User: The target is a DUF4240 domain-containing protein from Neisseriaceae, and the binder is a 115-residue nanobody.

Target sequence: MINLFNSKEEFFSFFLNEEWSISKKFLDDKSWNAIPVPNTLTLIESEWLSNSIHSLGFDHYIEFTFEYEGDIYQRKIANNQENIFYSDFNNLQSYIIITNENLDFIYFRNQNNLYHLFCGKYDFIYNCVKCSNRMAKEIFFSYGVYDYNEQNDEHYYLKKIWEYYKS

Starting nanobody: QVQLQESGGGLVQPGGSLRLSCAASGSGFSRYTFGWYRQPPGKQREWVATIEPGGSTLYADSVKGRFAISRDNAKNTVYLQMNDLKPEDTAVYYCNAVFGGNLSWGQGTQVTVSS

Predicted complex (target, then binder):
Amino acid sequence: MINLFNSKEEFFSFFLNEEWSISKKFLDDKSWNAIPVPNTLTLIESEWLSNSIHSLGFDHYIEFTFEYEGDIYQRKIANNQENIFYSDFNNLQSYIIITNENLDFIYFRNQNNLYHLFCGKYDFIYNCVKCSNRMAKEIFFSYGVYDYNEQNDEHYYLKKIWEYYKS
Amino acid sequence: QVQLQESGGGLVQPGGSLRLSCAASGSGFSRYTFGWYRQPPGKQREWVATIEPGGSTLYADSVKGRFAISRDNAKNTVYLQMNDLKPEDTAVYYCNAVFGGNLSWGQGTQVTVSS
Repeated sequence: MINLFNSKEEFFSFFLNEEWSISKKFLDDKSWNAIPVPNTLTLIESEWLSNSIHSLGFDHYIEFTFEYEGDIYQRKIANNQENIFYSDFNNLQSYIIITNENLDFIYFRNQNNLYHLFCGKYDFIYNCVKCSNRMAKEIFFSYGVYDYNEQNDEHYYLKKIWEYYKS
Repeated sequence: QVQLQESGGGLVQPGGSLRLSCAASGSGFSRYTFGWYRQPPGKQREWVATIEPGGSTLYADSVKGRFAISRDNAKNTVYLQMNDLKPEDTAVYYCNAVFGGNLSWGQGTQVTVSS
């Protein structure tokens, strides 16, 4: 997959907007949705993601890891809950994209560990999140404030992330 | 936001046991996901175990059934009980904590399994 791009800049512009999140253009070109989730990937989410990948007929996934404007590393990894969780938690200082060779879905986590995204067709997202959009919004905003001072820069940023994808 | 200090490492014979502690200072202990990682001599750091705020756990295959991660919110401490230790468990063990944009690592504690 990485060999389909002439440069890392082409890779970044293919997937990402100027804020280094999955671009709305990429999603719209595929007629996809995206659902933001706060913080790092959870143990139950890693199980749901693994099951959703199996449902697409894949026993493996593709992992891309990179830092801001850095080199892109690609791995092909056997699909199970442990490996999905390990991909996320062994790379906590990197951006992560998990997908397959067909680009049937995107899992994305930002480099700062503030949020992650499930991107794809409706059925894929429902299998990864297992709740309504209203419930997902309530969950997202219940986690956004961890500073003692109520509203802060992270809370405002997470509000912008939600609005970008679910406006 | 939290600072972490590991302890409890040492020299132990194969088949022995050790209990590592990760003491956390700062606020918000109950919100953090904690992990144990290890770095064997000359190798990259690898994940060992994780415990979530609600108490759910996950282990690397190499340690399942031998290691147990736990947390004590009253003492702001995470533990790794290591049983049936093997020479390949020799490593520097690190704990970490993550919540939102906050990621902290401890300095590490050495575990050596040698006859």

What site does the nanobody cover?

Expert: It covers a helical patch and nearby loops. With each chain numbered sequentially, not by an antibody scheme, binder Thr33, Tyr37 and Val98 surround target Phe89, while binder Trp47 lies against target Glu82, Phe85 and Tyr86. The nanobody's CDR2 loop meets target Leu43 and Phe85, and CDR3 reaches target Asn39, Thr40 and Leu92. All structures and outcomes here are predictions, with no measurements behind them.

User: Taking the best design so far as the parent sequence, what does L103H do in CDR3?

Expert: It is predicted to destabilize the complex severely. Binder Leu103 rests against target Leu92, whereas the histidine candidate has no reliable binding pose. A more polar ring may be a poor substitute at that hydrophobic contact in this parent sequence.

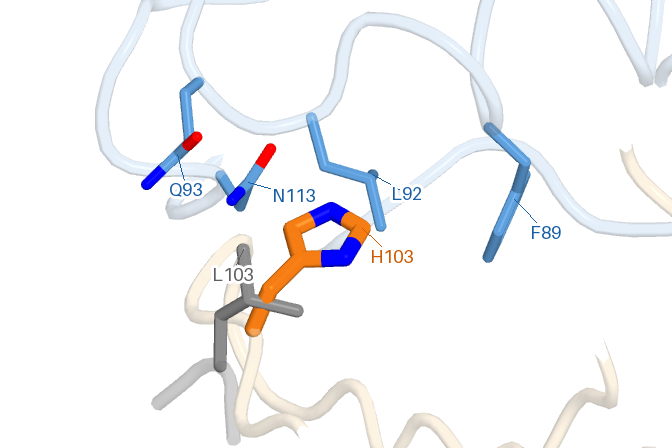
L103H is shown with the old side chain gray, the new one orange, and target Phe89, Leu92, Gln93 and Asn113 blue. Each close-up shows one of several predicted models, with close polar atoms joined by dashes; a bond that most other predictions lack is treated as absent in the text.

User: What about G101L, in the same loop?

Expert: Affinity is expected to stay about the same. Glycine only grazes target Asn112, Asn113 and Leu114, while leucine packs against Asn112, Leu114 and Glu154. Binder Val98 also trades target Thr40 for Leu92. The added packing brings no clear benefit, so the mutation is not kept.

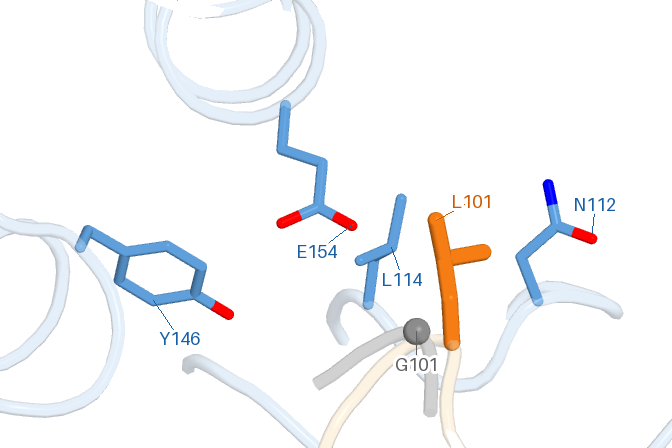
G101L is shown beside target Asn112, Leu114, Tyr146 and Glu154.

User: And F99P, also in CDR3?

Expert: This candidate is computed to be highly unfavorable. Binder Phe99 lies against target Asn39, and with proline the nanobody cannot be placed with confidence. Proline removes the aromatic ring and restricts the backbone, and either could be responsible.

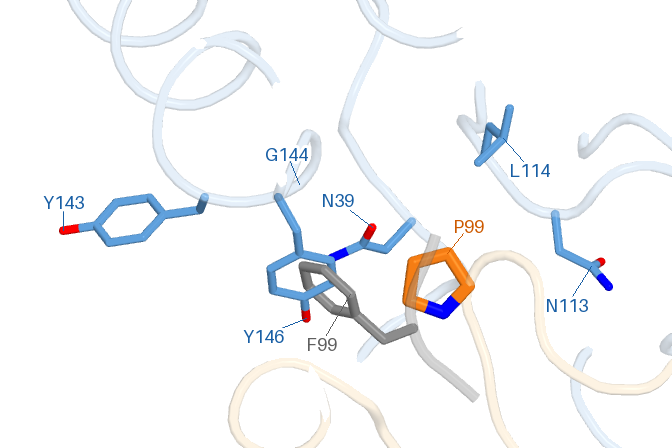
F99P appears with target Asn39, Tyr143 and Tyr146.

User: How does S56Y fare in CDR2?

Expert: It is expected to reduce affinity. Tyrosine, like serine, only brushes target Leu43, and binder Phe99 loses its contact with target Asn39. The ring gains nothing locally, though how it would disturb CDR3 is unclear.

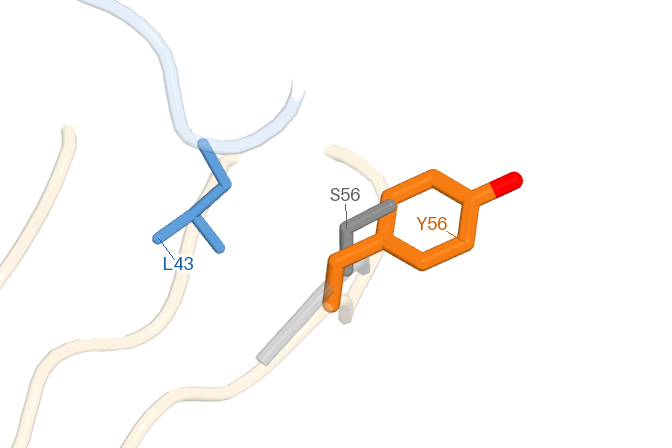
S56Y is drawn near target Leu43.

User: What happens with T33V in CDR1?

Expert: The mutation is predicted to destabilize the complex greatly. Binder Thr33 sits against target Phe89, but valine yields no dependable pose. Since the two side chains are similar in shape, the threonine hydroxyl may matter, although no hydrogen bond from it to the target is evident.

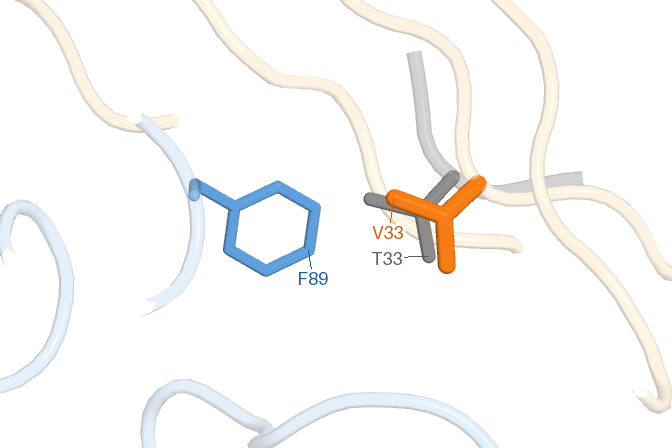
T33V appears next to target Phe89.

User: What does G100S do in CDR3?

Expert: It is computed to be roughly neutral. Serine keeps glycine's backbone hydrogen bond to target Asn39 and adds contact with target Tyr143, while binder Gly101 gains a backbone-to-backbone hydrogen bond with target Asn113. A small side chain seems to fit without helping, so glycine stays.

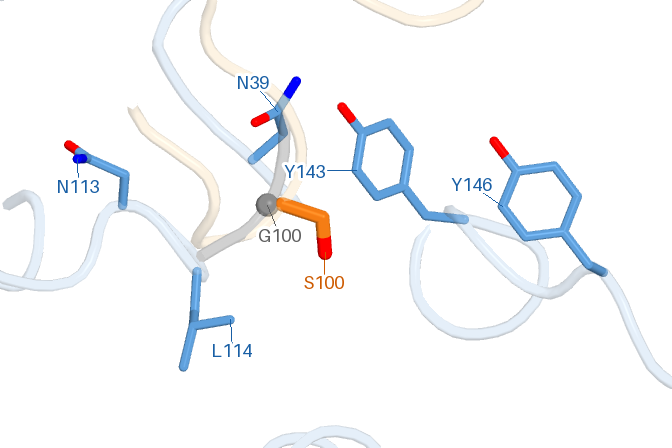
G100S is shown among target Asn39, Asn113 and Tyr143.

User: How about L103F?

Expert: This is expected to reduce affinity sharply. Leucine's contact with target Leu92 gives way to an uncertain pose. Phenylalanine is hydrophobic, so polarity alone cannot explain both this and the histidine result; the parent sequence may accommodate a branched side chain here better than a ring.

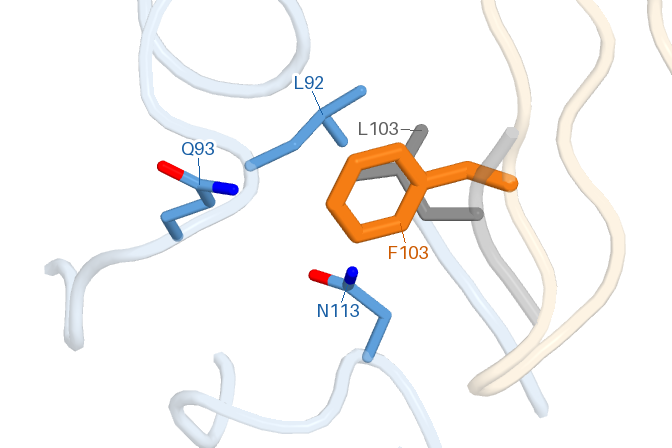
L103F is drawn with target Leu92, Gln93 and Asn113.

User: What is the effect of E52Q in CDR2?

Expert: It is computed to be strongly unfavorable. Binder Glu52 touches target Leu43 and hydrogen-bonds to its backbone, while glutamine leaves the binding mode unresolved. The length is preserved, which suggests that the charged carboxylate, a stronger hydrogen-bond acceptor, is important.

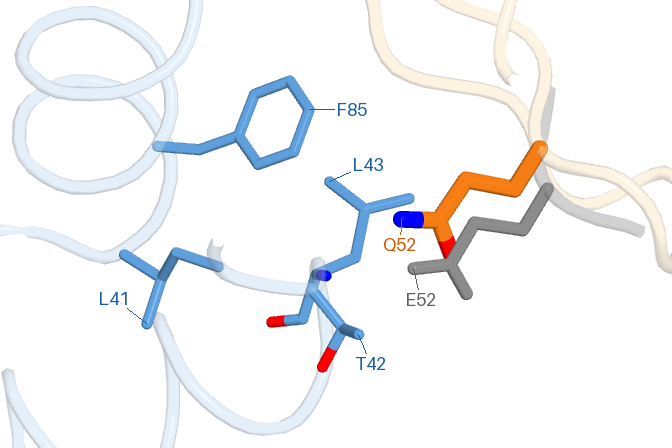
E52Q appears beside target Leu41, Thr42, Leu43 and Phe85.

User: And S56L?

Expert: The stability of the complex is predicted to be essentially unchanged. Leucine skims target Leu43 just as serine does, forming no substantial hydrophobic contact. The parent sequence keeps serine.

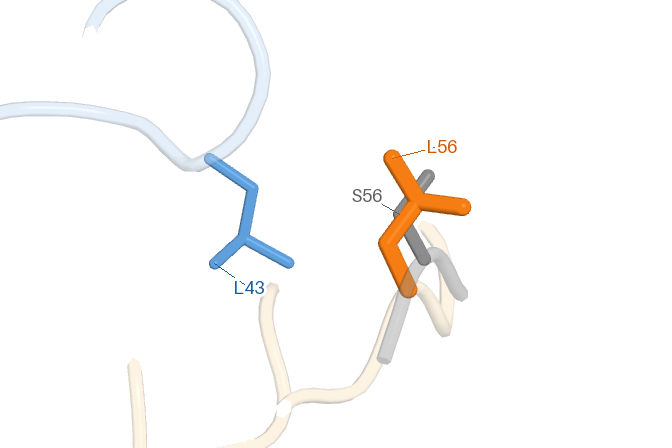
S56L is shown near target Leu43.

User: What does S27I do in CDR1?

Expert: It is predicted to destabilize the complex markedly. Binder Ser27 has no consistent contact with the target, yet the isoleucine candidate lacks a credible pose. The contacts do not explain this; an effect on loop shape is one possibility.

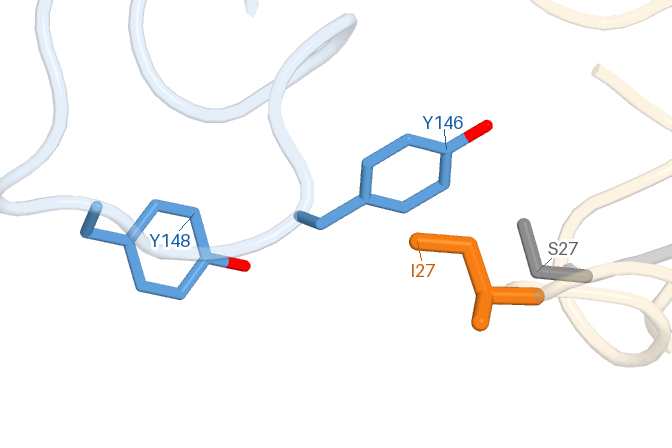
S27I is drawn with target Tyr146 and Tyr148.

User: How does F99L fare?

Expert: Leucine is expected to reduce affinity greatly. Where phenylalanine meets target Asn39, this candidate has no well-defined interface. Leucine lacks proline's backbone restriction, so the two results together point to a need for the large, flat ring.

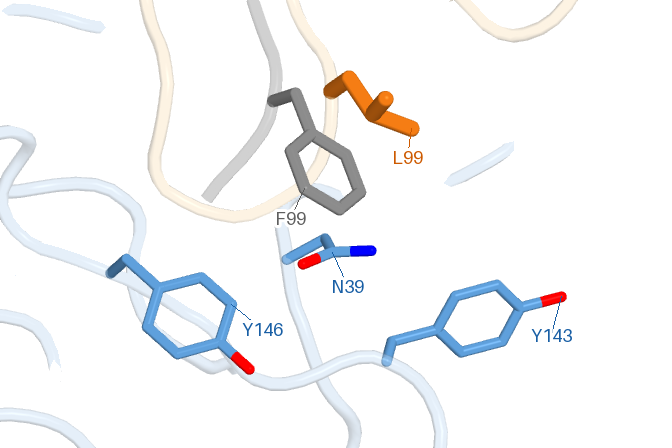
F99L appears with target Asn39, Tyr143 and Tyr146.

User: What about E52N?

Expert: The mutation is computed to be very unfavorable. No reliable arrangement replaces the one in which glutamate bonds to the backbone of target Leu43. Asparagine is shorter and, like glutamine, neutral, which again fits a role for the charge.

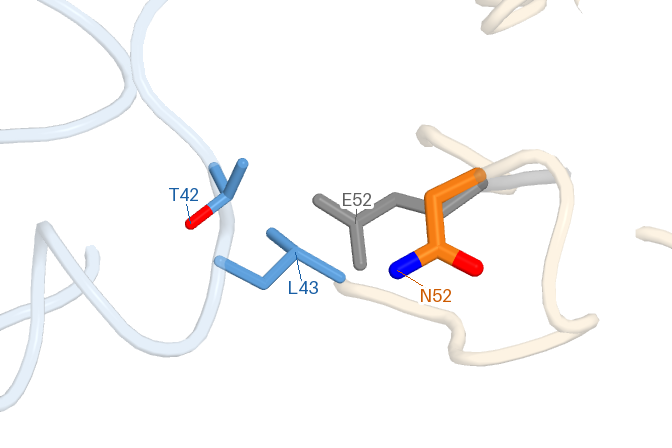
E52N is shown beside target Thr42 and Leu43.

User: And T33L?

Expert: This candidate is predicted to destabilize the complex severely. Threonine packs against target Phe89, but with leucine the docking becomes uncertain. Both nonpolar replacements fare badly, so the position seems to prefer a small polar residue despite its aromatic neighbor.

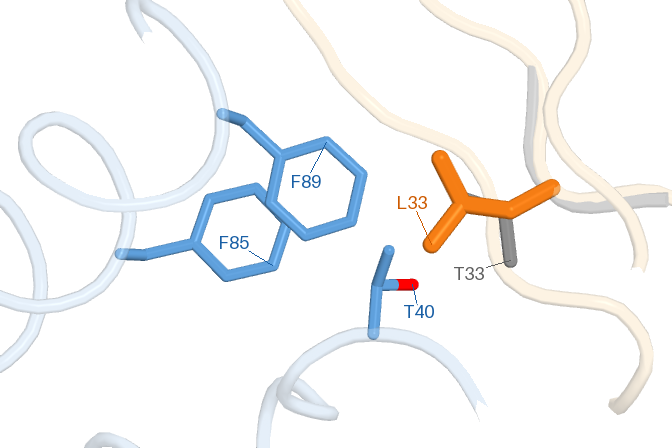
T33L is drawn among target Thr40, Phe85 and Phe89.

User: What happens with S56R?

Expert: Arginine is expected to reduce affinity substantially. Serine hardly reaches target Leu43, and the candidate has no trustworthy pose. Given that leucine is tolerated and tyrosine is not, very large side chains may be awkward here, with positive charge perhaps adding to the cost.

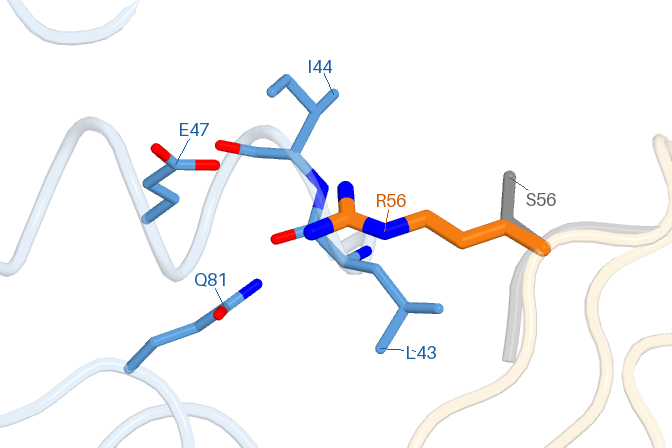
S56R appears with target Leu43, Ile44, Glu47 and Gln81.

User: What does T50V do in CDR2?

Expert: It is predicted to stabilize the complex. Threonine contacts target Phe85, while valine contacts both Phe85 and Phe89, although binder Trp47 loses its own contact with Phe85. Exchanging a hydroxyl for a methyl group probably suits this aromatic patch without adding much bulk. The T50V candidate becomes the parent sequence.

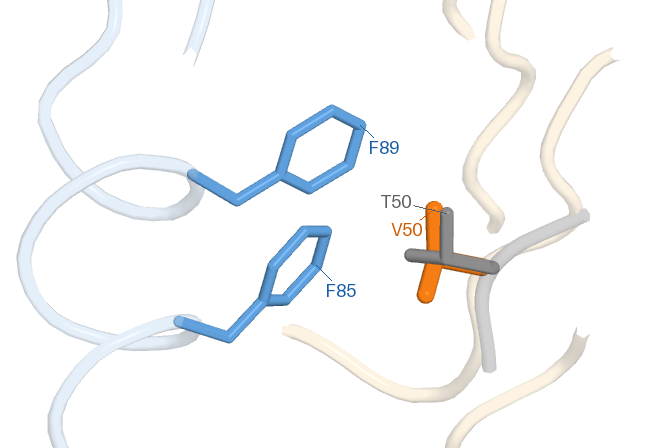
T50V is shown with target Phe85 and Phe89.

User: How does L103H fare on that parent sequence?

Expert: It is computed to be highly unfavorable. Binder Leu103 now lies against both target Leu92 and Gln93, and histidine again gives no convincing pose. Valine at binder position 50 apparently cannot make up for losing the leucine, which stays.

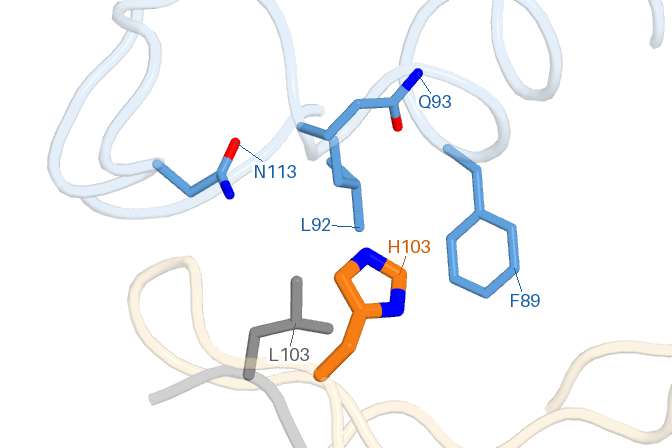
L103H is drawn with target Phe89, Leu92, Gln93 and Asn113.

User: What about G101R?

Expert: This mutation is expected to enhance affinity. In the parent sequence, the backbone of binder Gly101 hydrogen-bonds to target Tyr143. Arginine instead makes a backbone-to-backbone hydrogen bond with target Asn112, packs against Asn112, Leu114 and Glu154, and forms a salt bridge with Glu154. Binder Val98 loses contact with target Asn113.

Leucine reaches the same residues without benefit, so the charge pairing is a likely source of the gain, though the two candidates have different parent sequences. G101R is carried forward with T50V.

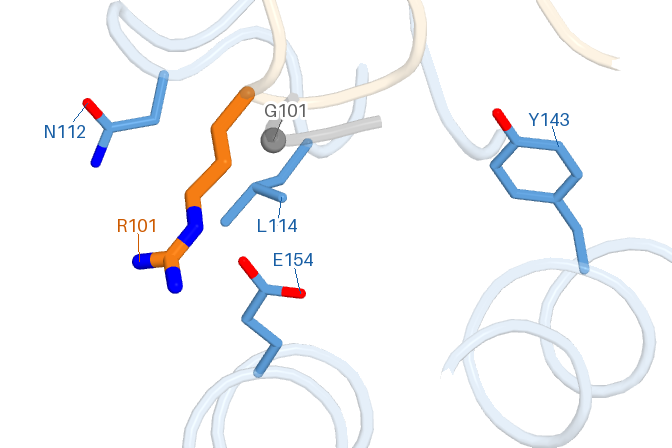
G101R appears among target Asn112, Leu114, Tyr143 and Glu154.

User: And L103H on the T50V+G101R parent sequence?

Expert: Here it is computed to be favorable, and it is kept. Leucine touches target Leu92 and Gln93, whereas histidine retains only Leu92. Binder Tyr37 also loses its hydrogen bond to the backbone of target Phe89, and binder Leu58 loses contact with target Phe85.

These losses do not explain the improvement. Only G101R separates this candidate from the previous histidine one, so arginine may anchor CDR3 well enough to change what suits position 103.

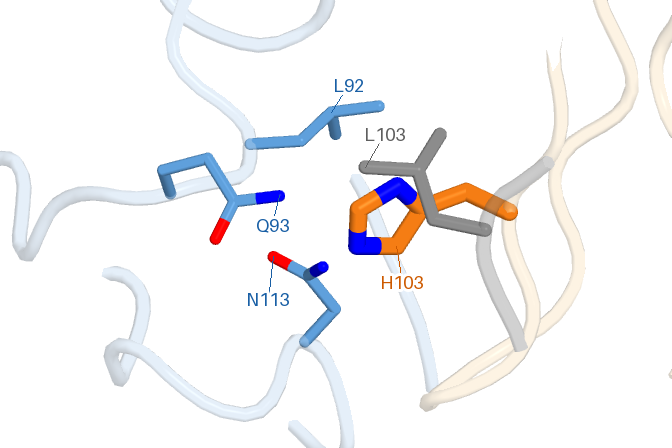
L103H is shown beside target Leu92, Gln93 and Asn113.

User: Which design is best overall?

Expert: T50V+G101R+L103H is the best, with a confidently modelled interface. Together, these mutations are expected to enhance affinity greatly over the start.

Final sequence: QVQLQESGGGLVQPGGSLRLSCAASGSGFSRYTFGWYRQPPGKQREWVAVIEPGGSTLYADSVKGRFAISRDNAKNTVYLQMNDLKPEDTAVYYCNAVFGRNHSWGQGTQVTVSS

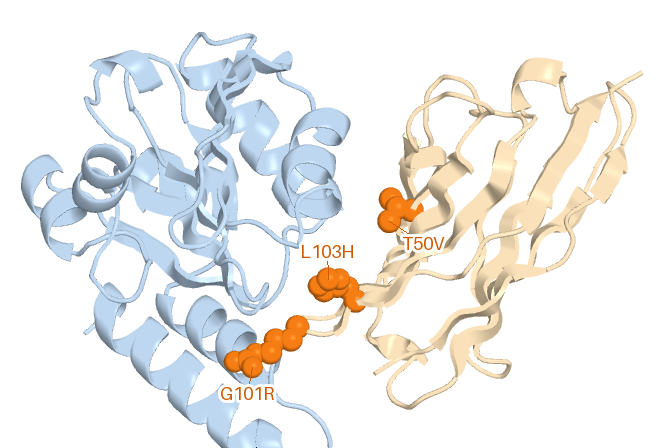
The whole final complex is shown with the target pale blue, the binder pale orange and the T50V+G101R+L103H side chains as orange spheres.

User: What does this target want from a binder?

Expert: The predictions favor close packing around target Leu43, Phe85 and Phe89, with a compact hydrophobic valine at binder position 50. Binder Thr33, Tyr37, Asn96 and Val98 also surround Phe89, with Tyr37 hydrogen-bonding to target Asn90, and binder Trp47 covers target Glu82 and Tyr86.

Around that center, they favor glutamate at binder position 52 for the backbone of target Leu43, phenylalanine at 99 against target Asn39, and a long, positive arginine at 101 for target Glu154. At binder position 103, facing target Leu92, histidine is favored only with Arg101 present; otherwise leucine is preferred.

They disfavor nonpolar replacements for binder Thr33, neutral amides for Glu52, removal of the Phe99 ring, isoleucine at 27, and tyrosine or arginine at 56. Extra contact alone, as with serine at 100 or leucine at 101, brings no predicted gain in affinity.